The target is a transcriptional regulator from Dyella.

Target sequence: MQRRAEDVVGMLKAVGNQNRLLLLCQMLDGKRSVNDLAETLGVAQSVVSQHLSLLRREGLVQGRREGQSIYYRISDERVHALMAALHEVLCKR

Starting nanobody (VHH), numbered sequentially along the chain: QVQLVESGGGLVQPGGSLRLSCAASGFTFRLYSMGWFRQDPGKEREFVAALIILDGSTAYADSVKGRFTISRDNAKNTLYLQMNNPKPEDTAVYYCARVDRYDSSRGTVEGEYWGQGTQVTVSS

Modelled complex:
């Protein structure tokens, strides 16, 4: 129980940032490139990469090079479910 | 484990109708974007229709707009494709899939977790 609670707290801390929350939401419909995420959020690609690196270190996303781009996806089904539920309950339609 | 099982295919005459079903299990169905794809022998799989959860929209390939309707029943974990006024060129194996990538600006929809598919044959 304690180890599971520590893992959950770590996940919540990683999600509890505006940019990281928005990035995870954008990946609900599948993988997104760093460039696409940066354009969508209106921030520099370096800022996106910084947050994605933290999310990857926490095991919440994974990146893969496809051609000239790196695509990121949510790698933890629990994170996907959490973000989808938050979107459904707290965000508009 | 994610499983998607298509059914409802068969022989249909042009101008008729057919409804395809996709039973989903192994994940929380209502929380994922879903789509229908189709494949002719010897060709690449092509996008048909998708339901997108992030913005609540539906997307259709131009070749099926106005004739096909995608819908879902989250209580039954089932995705549907209503095929009205099918044409011989709609003959294909139809697959449902979880959406793996969606790019509305480029019209790109990619899927994951493929089943066996269901054959639809529109008589000529």
């Amino acid at each position: 129980m304690q180890r599971r609670a520590e893992d959950v707290v770590g996940m919540l801390k990683a999600v509890g940032n505006q940019n990281r929350l928005l990035l995870l939401c954008q990946m609900l419909d599948g993988k997104r490139s760093v460039n696409d995420l940066a354009e969508t959020l209106g921030v520099a690609q370096s800022v996106v990469s910084q947050h994605l690196s933290l999310l990857r270190r926490e095991g919440l996303v994974q990146g893969r090079r496809e051609g000239q781009s790196i695509y990121y996806r949510i790698s933890d089904e629990r994170v996907h479910a959490l973000m989808a539920a938050l979107h459904e309950v707290l965000c508009k339609r | 484990q994610v499983q998607l099982v298509e059914s409802g295919g068969g022989l249909v005459q042009p101008g008729g109708s057919l409804r395809l079903s996709c039973a989903a299990s192994g994940f929380t169905f209502r929380l994922y974007s879903m789509g229908w794809f189709r494949q002719d022998p010897g060709k690449e799989r092509e996008f048909v229709a998708a339901l997108i959860i992030l913005d609540g929209s539906t997307a259709y390939a131009d070749s099926v707009k106005g004739r096909f309707t995608i819908s879902r029943d989250n209580a039954k974990n089932t995705l549907y494709l209503q095929m009205n006024n099918p044409k011989p060129e709609d003959t294909a194996v139809y697959y449902c899939a979880r959406v793996d990538r969606y790019d509305s600006s480029r019209g790109t929809v990619e899927g994951e977790y493929w089943g066996q598919g269901t054959q639809v044959t529109v008589s000529s």

All structures and binding effects described here come from computation, and none has been measured.

## Round 1

Leu31→Ala/Arg101→Tyr/Gly107→Asn is predicted to bind much more tightly than the starting design and becomes the reference. In CDR1, Ala31 keeps the backbone hydrogen bond to target His80 but gives up leucine's packing against Ala81 and Ala84, while binder Thr28 settles against Ala81. In CDR3, Tyr101 still packs against target Lys31 but loses arginine's contacts with Tyr71, and Asn107 makes no lasting contact. Binder Asp100 also loses its salt bridge to Lys31.

Removing a positive charge beside a target lysine may help, but the contacts do not explain so large a gain, and no substitution can be credited alone.

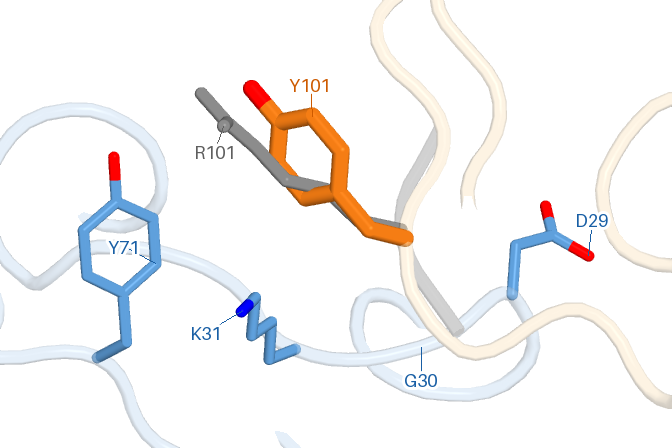
Arg101→Tyr near target Lys31 and Tyr71, with the old side chain in gray, the new one in orange and target residues in blue. Here and below, any dashes link polar atoms that lie close in one sampled model; some don't hold up in repeat predictions, and the text doesn't count them.

## Round 2

With Ala31→Gly/Tyr32→Leu/Leu54→Asn, the nanobody is predicted to bind far more weakly, and it has no reliable placement on the target. In the reference, Tyr32 hydrogen-bonds to target Glu77 and rests against His80, while Leu54 in CDR2 packs against target Gln26. Leucine lacks tyrosine's hydroxyl and flat ring, asparagine offers less nonpolar surface than leucine, and glycine may loosen CDR1. Any of these could contribute.

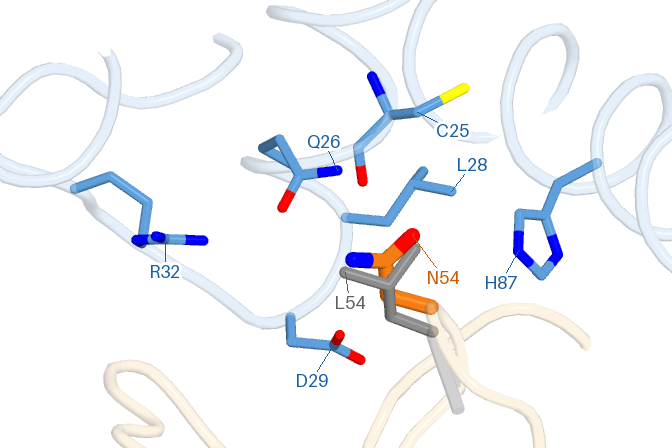
Leu54→Asn beside target Gln26, Asp29 and His87.

## Round 3

Ile53→Thr/Asp100→Lys/Tyr102→Leu is also predicted to bind much more weakly, with no dependable model of the complex. The reference's Asp100 forms a salt bridge with target Arg73 and a backbone-to-backbone hydrogen bond with target Lys31, so a lysine here plausibly meets repulsion. Ile53 bonds to target Asp29 through its backbone and Tyr102 only grazes that residue, leaving their share of the loss unclear.

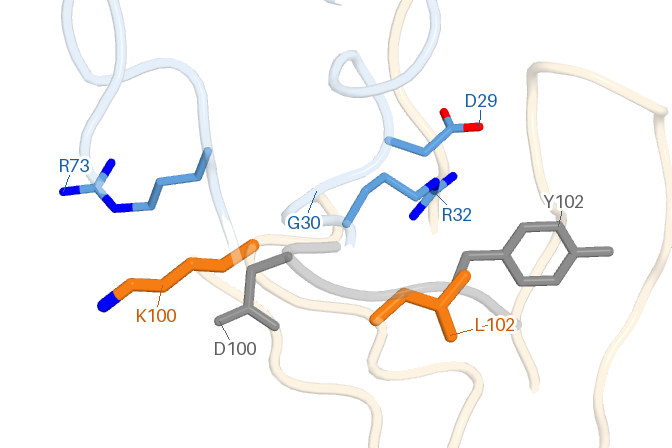
Asp100→Lys and Tyr102→Leu near target Asp29, Arg32 and Arg73.

## Round 4

The variant Asp100→Ile/Tyr101→His/Asn107→Lys is predicted to bind far more weakly than the reference. Ile100 preserves the backbone bond to target Lys31 but merely packs against Arg73, where aspartate made a salt bridge. His101 still lies against Lys31, and position 107 stays out of steady contact. A branched hydrophobic side chain may suit this charged patch poorly, though the smaller ring at 101 or the added charge at 107 could also matter.

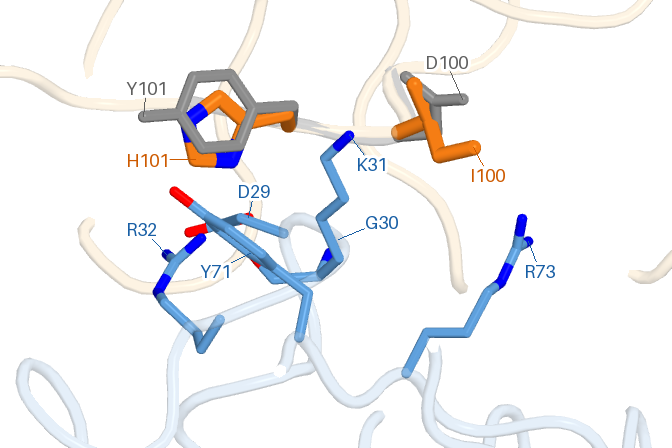
Asp100→Ile and Tyr101→His with target Lys31, Tyr71 and Arg73.

## Round 5

Ala31→Gln/Tyr32→Phe/Glu110→Arg yields a design predicted to bind much more weakly, and its position on the target is uncertain. Phenylalanine retains the ring that lies against target His80 but lacks the hydroxyl for bonding to Glu77. In CDR3, Glu110 pairs with target Lys31 in the reference, and arginine would turn that attraction into repulsion. Glutamine also adds polar bulk beside the target helix.

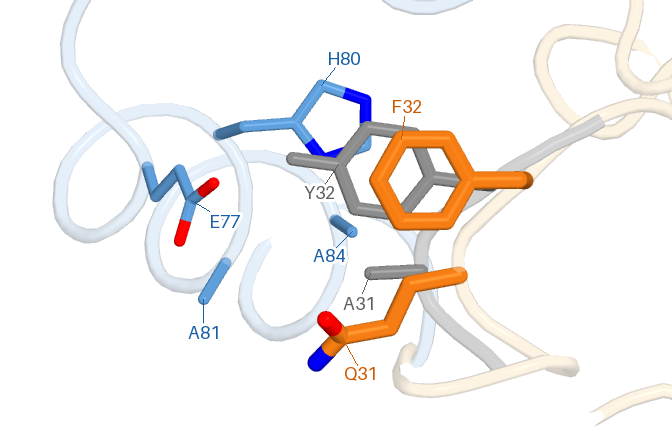
Ala31→Gln and Tyr32→Phe by target Glu77, His80, Ala81 and Ala84.

## Round 6

Ala31→Gly/Leu54→His/Glu112→Asp is predicted to bind far more weakly, although most contacts survive. Gly31 keeps the backbone bond to target His80. His54 retains leucine's packing against target Gln26 and its backbone bonds to Asp29 and His87, and adds packing against Asp29, while binder Ile53 gains contact with target Leu28. The shorter Asp112 loses only a marginal touch on target Arg73.

These contacts do not account for the drop. Flexibility from glycine or the cost of partly burying a polar histidine are possible causes.

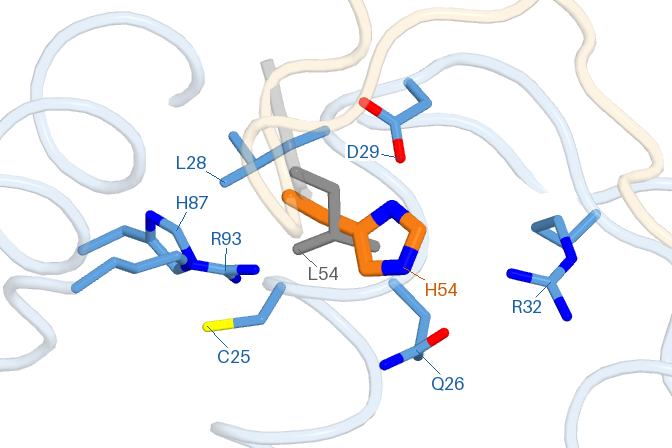
Leu54→His among target Cys25, Gln26, Asp29 and His87.

## Round 7

For Leu54→Phe/Arg98→Ala/Val99→Tyr, the prediction is much weaker binding, without a trustworthy docked arrangement. Alanine cannot make the salt bridge that Arg98 in CDR3 forms with target Glu77. The other substitutions put aromatic rings where Leu54 fits against target Gln26 and Val99 just brushes Asp29, so crowding may compound the loss of the charge pair.

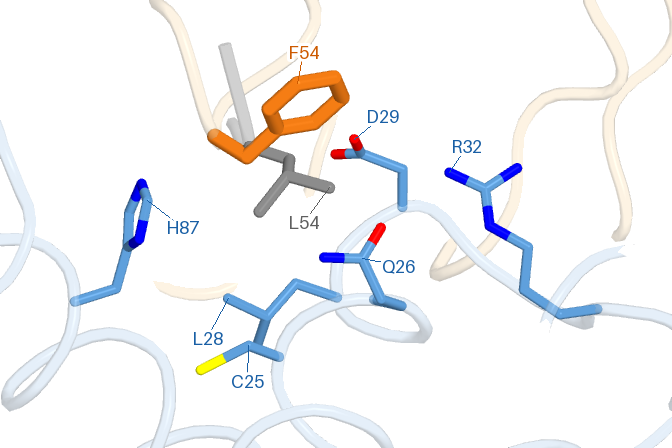
Leu54→Phe, overlaid on the reference's pose, near target Gln26, Asp29 and His87.

## Round 8

The combination Ala31→Tyr/Ser33→Tyr/Tyr102→Asp is predicted to bind far more weakly, and no binding mode emerges clearly. Ala31 sits close enough to the target helix for its backbone to bond to His80, and Ser33 hydrogen-bonds to target Asp29. Tyrosines may be too large for these close approaches. Asp102 would also bring a negative charge near that same target aspartate.

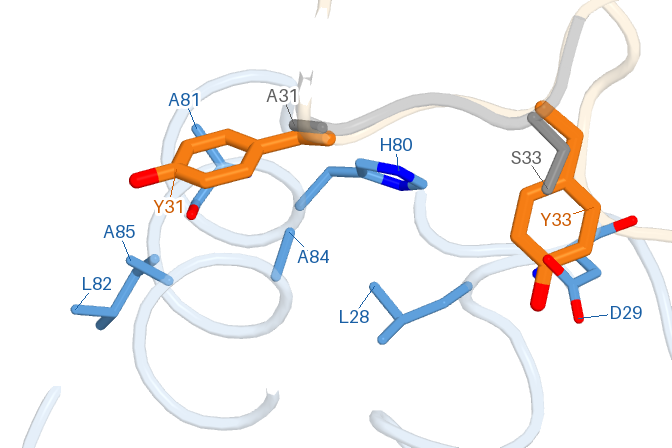
Ala31→Tyr and Ser33→Tyr, superimposed on the reference's pose, with target Asp29, His80, Ala81 and Ala84.

## Round 9

Thr28→Phe/Ile52→His/Val99→Lys gives a nanobody predicted to bind much more weakly, whose interface cannot be modelled with confidence. In the reference, Thr28 packs against target Ala81, Ile52 in CDR2 packs against target Asp29, and Val99 lies at the edge of that aspartate. Lysine could in principle pair with Asp29, but no benefit shows here. Bulkier or more polar replacements may disturb the fit at any of the three sites.

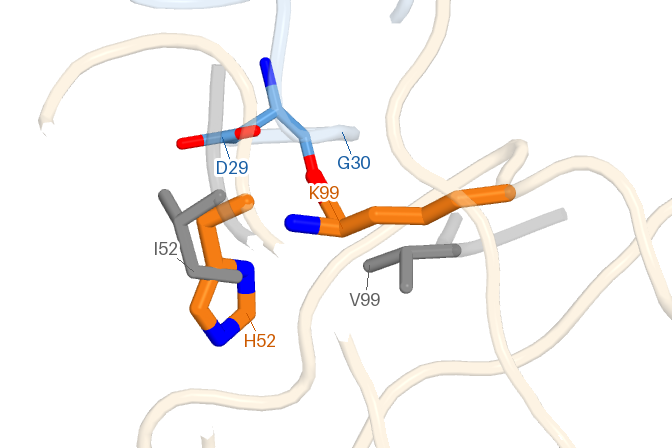
Ile52→His and Val99→Lys beside target Asp29 and Gly30.

## Round 10

Ile52→Leu alone is predicted to bind more tightly, and this design becomes the reference. Leucine packs against target Asp29 as isoleucine did. Next door, Ile53 gains packing against target Leu28, while binder Tyr32 loses its hydrogen bond to Glu77. The two side chains have the same size and similar hydrophobicity, so the gain probably comes from shape: moving the branch away from the backbone may let CDR2 sit better on the target loop.

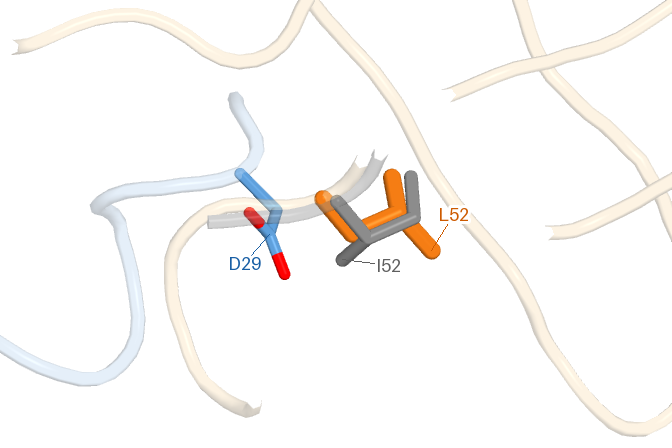
Ile52→Leu next to target Asp29.

## Round 11

With the single substitution Ser33→Asn, the design is predicted to bind far more weakly and no longer finds a well-defined position. Serine's short hydroxyl side chain hydrogen-bonds to target Asp29. Asparagine can donate hydrogen bonds too, but its larger amide presumably cannot fit at the same distance and angle.

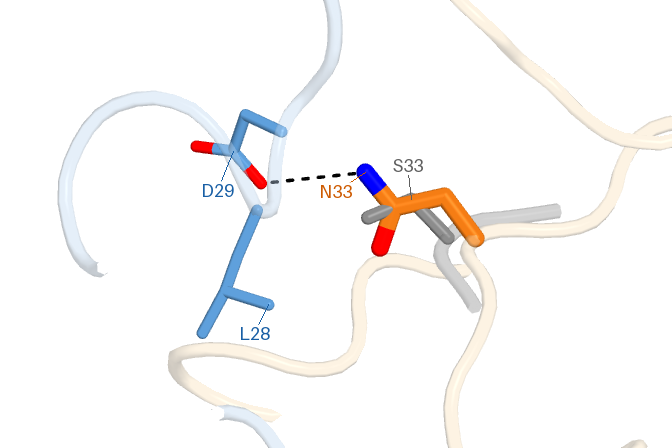
Ser33→Asn with target Leu28 and Asp29.

## Round 12

Arg98→Glu is predicted to bind much more weakly, leaving the arrangement of the complex unresolved. The substitution removes the partner of target Glu77 and puts a like charge in its place. With nothing else changed, the result points to position 98 as important, probably through electrostatics.

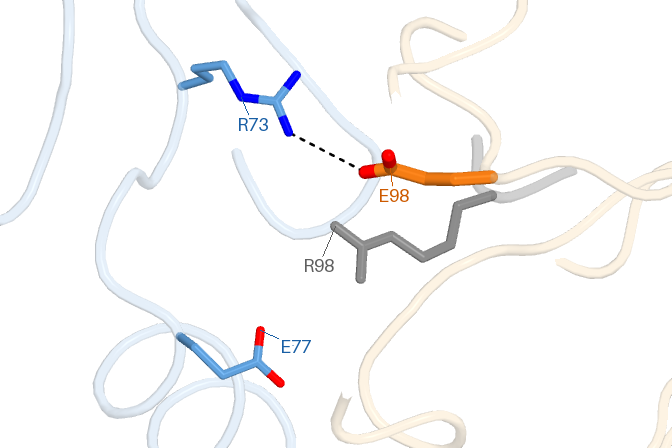
Arg98→Glu near target Arg73 and Glu77.

## Round 13

The Ser33→Gln variant is predicted to bind far more weakly, with no convincing pose. Glutamine is longer and more flexible than asparagine, yet it is no better a replacement for the serine that bonds to target Asp29. Together with the tyrosine in round 8, the two amides suggest that this site has room only for a small side chain.

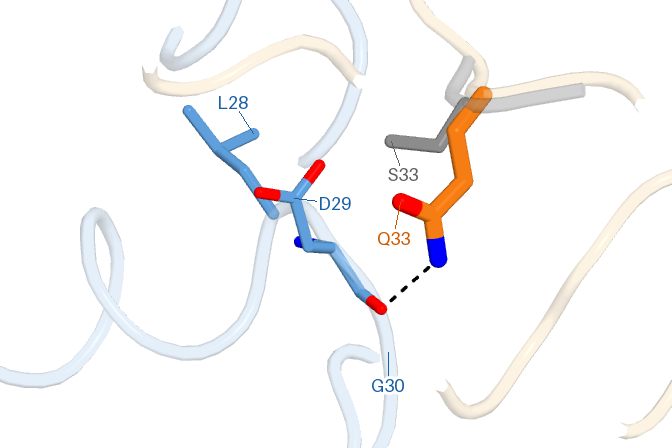
Ser33→Gln by target Leu28, Asp29 and Gly30.

## Round 14

Ala31→Trp/Ile53→Ser/Tyr101→Asp is predicted to bind much more weakly, and the modelling cannot settle on an interface. In the current reference, Ala31 packs against target Ala81, Ile53 against Leu28, and Tyr101 against Lys31 and Tyr71. Tryptophan may crowd the helix, while serine and aspartate remove much of the nonpolar surface at the other two sites. Any attraction between Asp101 and target Lys31 does not appear to compensate.

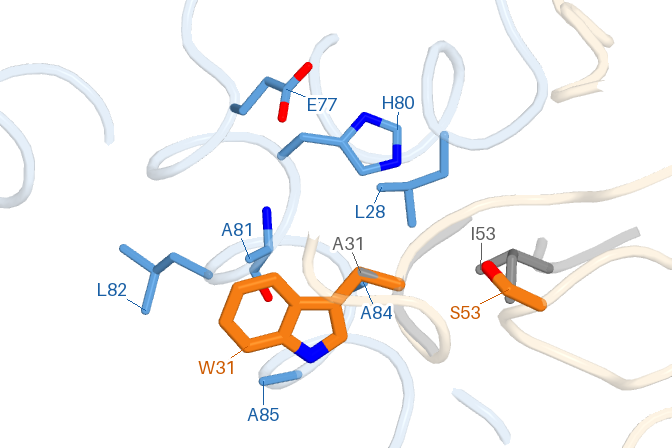
Ala31→Trp and Ile53→Ser, placed onto the reference's pose, near target Leu28, His80, Ala81 and Ala84.

## Round 15

The design carrying Leu54→Ile/Tyr101→Ser/Ser104→Gly is predicted to bind more weakly. Ile54 keeps leucine's contacts and adds packing against target Leu28 and Asp29. Ser101 still touches target Lys31 but loses Tyr71, binder Asp100 regains its salt bridge to Lys31, and position 104 makes no lasting contact before or after. The lost aromatic surface or a more flexible CDR3 may outweigh the new contacts, though the isoleucine cannot be ruled out.

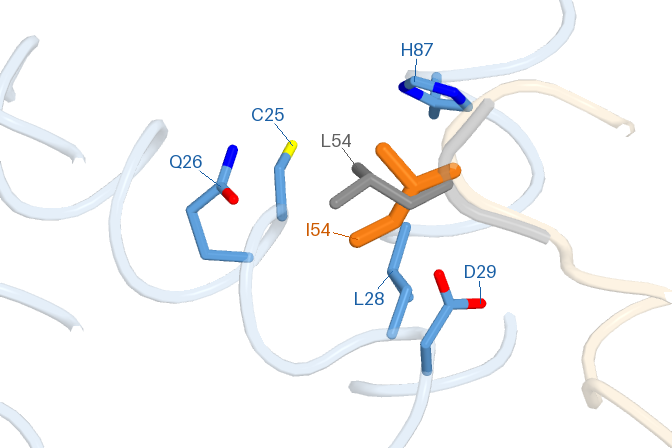
Leu54→Ile against target Gln26, Leu28, Asp29 and His87.

## Round 16

On its own, Arg98→Ile is predicted to bind more weakly. The salt bridge to target Glu77 disappears, and isoleucine makes no steady contact in its place. The penalty is smaller than with glutamate in round 12, consistent with a neutral residue forfeiting an attraction and an acidic one adding repulsion as well.

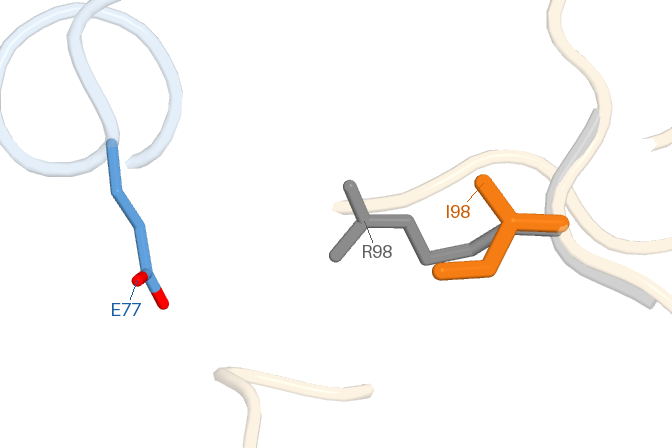
Arg98→Ile with target Glu77.

## Round 17

Asp55→Ala/Asp100→Ser/Thr108→Ile is predicted to bind more tightly and replaces the reference. Asp55 in CDR2 had no steady contact, whereas Ala55 makes a backbone hydrogen bond to target Asp29. Ser100 keeps the backbone bond to target Lys31, which by this stage was Asp100's only steady contact. Position 108 remains out of regular contact.

Elsewhere, the backbone bond to target His87 shifts from Leu54 to Ile53, and Leu54 gains packing against target Cys25. Tyr32 recovers its bond to Glu77, while Tyr101 loses contact with Tyr71. Removing a negative charge near target Asp29 may let CDR2 close in, but the three substitutions are not tested separately.

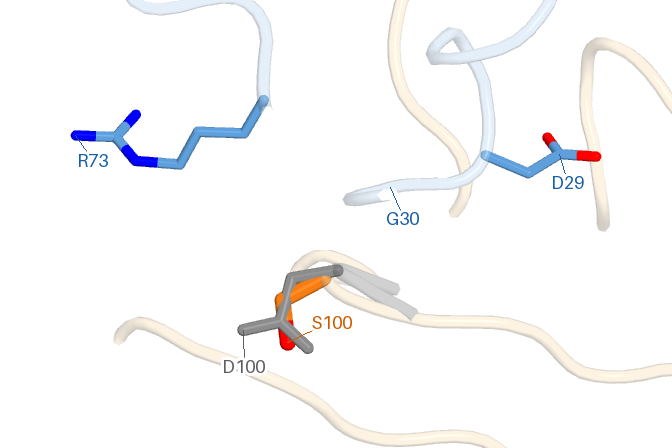
Asp100→Ser near target Asp29, Gly30 and Arg73.

## Round 18

Thr28→Ala is predicted to bind about as tightly as the reference, which stays in place. Threonine packs against target Ala81, and the smaller alanine only skims it. This CDR1 contact therefore seems to contribute little.

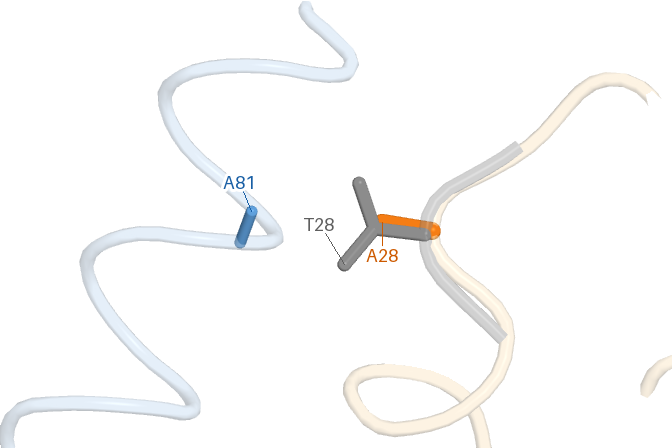
Thr28→Ala beside target Ala81.

## The final design and what the predictions favor

The best design is that of round 17, which carries Leu31→Ala/Ile52→Leu/Asp55→Ala/Asp100→Ser/Arg101→Tyr/Gly107→Asn/Thr108→Ile. It is predicted to bind much more tightly than the starting nanobody, with a confidently modelled interface.

Final sequence: QVQLVESGGGLVQPGGSLRLSCAASGFTFRAYSMGWFRQDPGKEREFVAALLILAGSTAYADSVKGRFTISRDNAKNTLYLQMNNPKPEDTAVYYCARVSYYDSSRNIVEGEYWGQGTQVTVSS

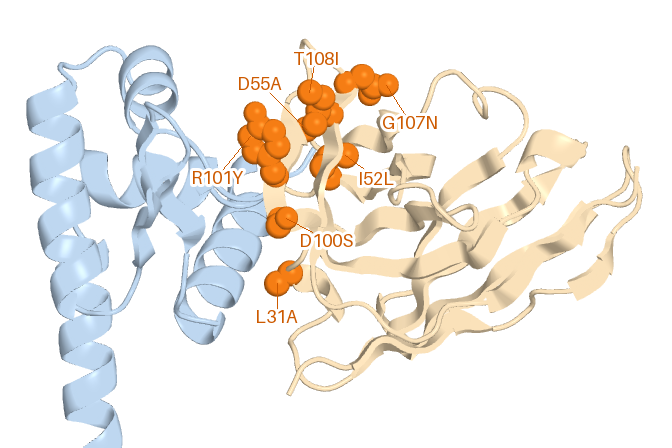
The final complex, with the target in pale blue, the binder in pale orange and side chains that differ from the start as orange spheres.

The predictions favor a close fit around the target loop containing Asp29. That aspartate hydrogen-bonds to binder Ser33 and the backbone of residues 53 to 55, and packs against Leu52 and Tyr102. The single substitutions support a small hydroxyl side chain at 33 and leucine over isoleucine at 52. Aliphatic residues at 53 and 54 and an uncharged one at 55 are also favored, though that evidence comes from combined changes.

Along the target helix, the best-supported preference is arginine at binder position 98, opposite Glu77. Tyr32 offers a ring to target His80 and a hydroxyl to Glu77, and the best designs keep a small alanine at 31. Position 28 accepts threonine or alanine. Target Lys31 is met by the backbone of binder residue 100, where serine suffices, by the ring of Tyr101 and by the negative charge of Glu110.

Above all, the predictions disfavor enlarging Ser33 and removing or reversing the charge of Arg98. Less directly, they argue against large aromatics at binder position 31, polar or aromatic replacements for Leu54, and positive charges at 100 or 110, which face the target's basic residues.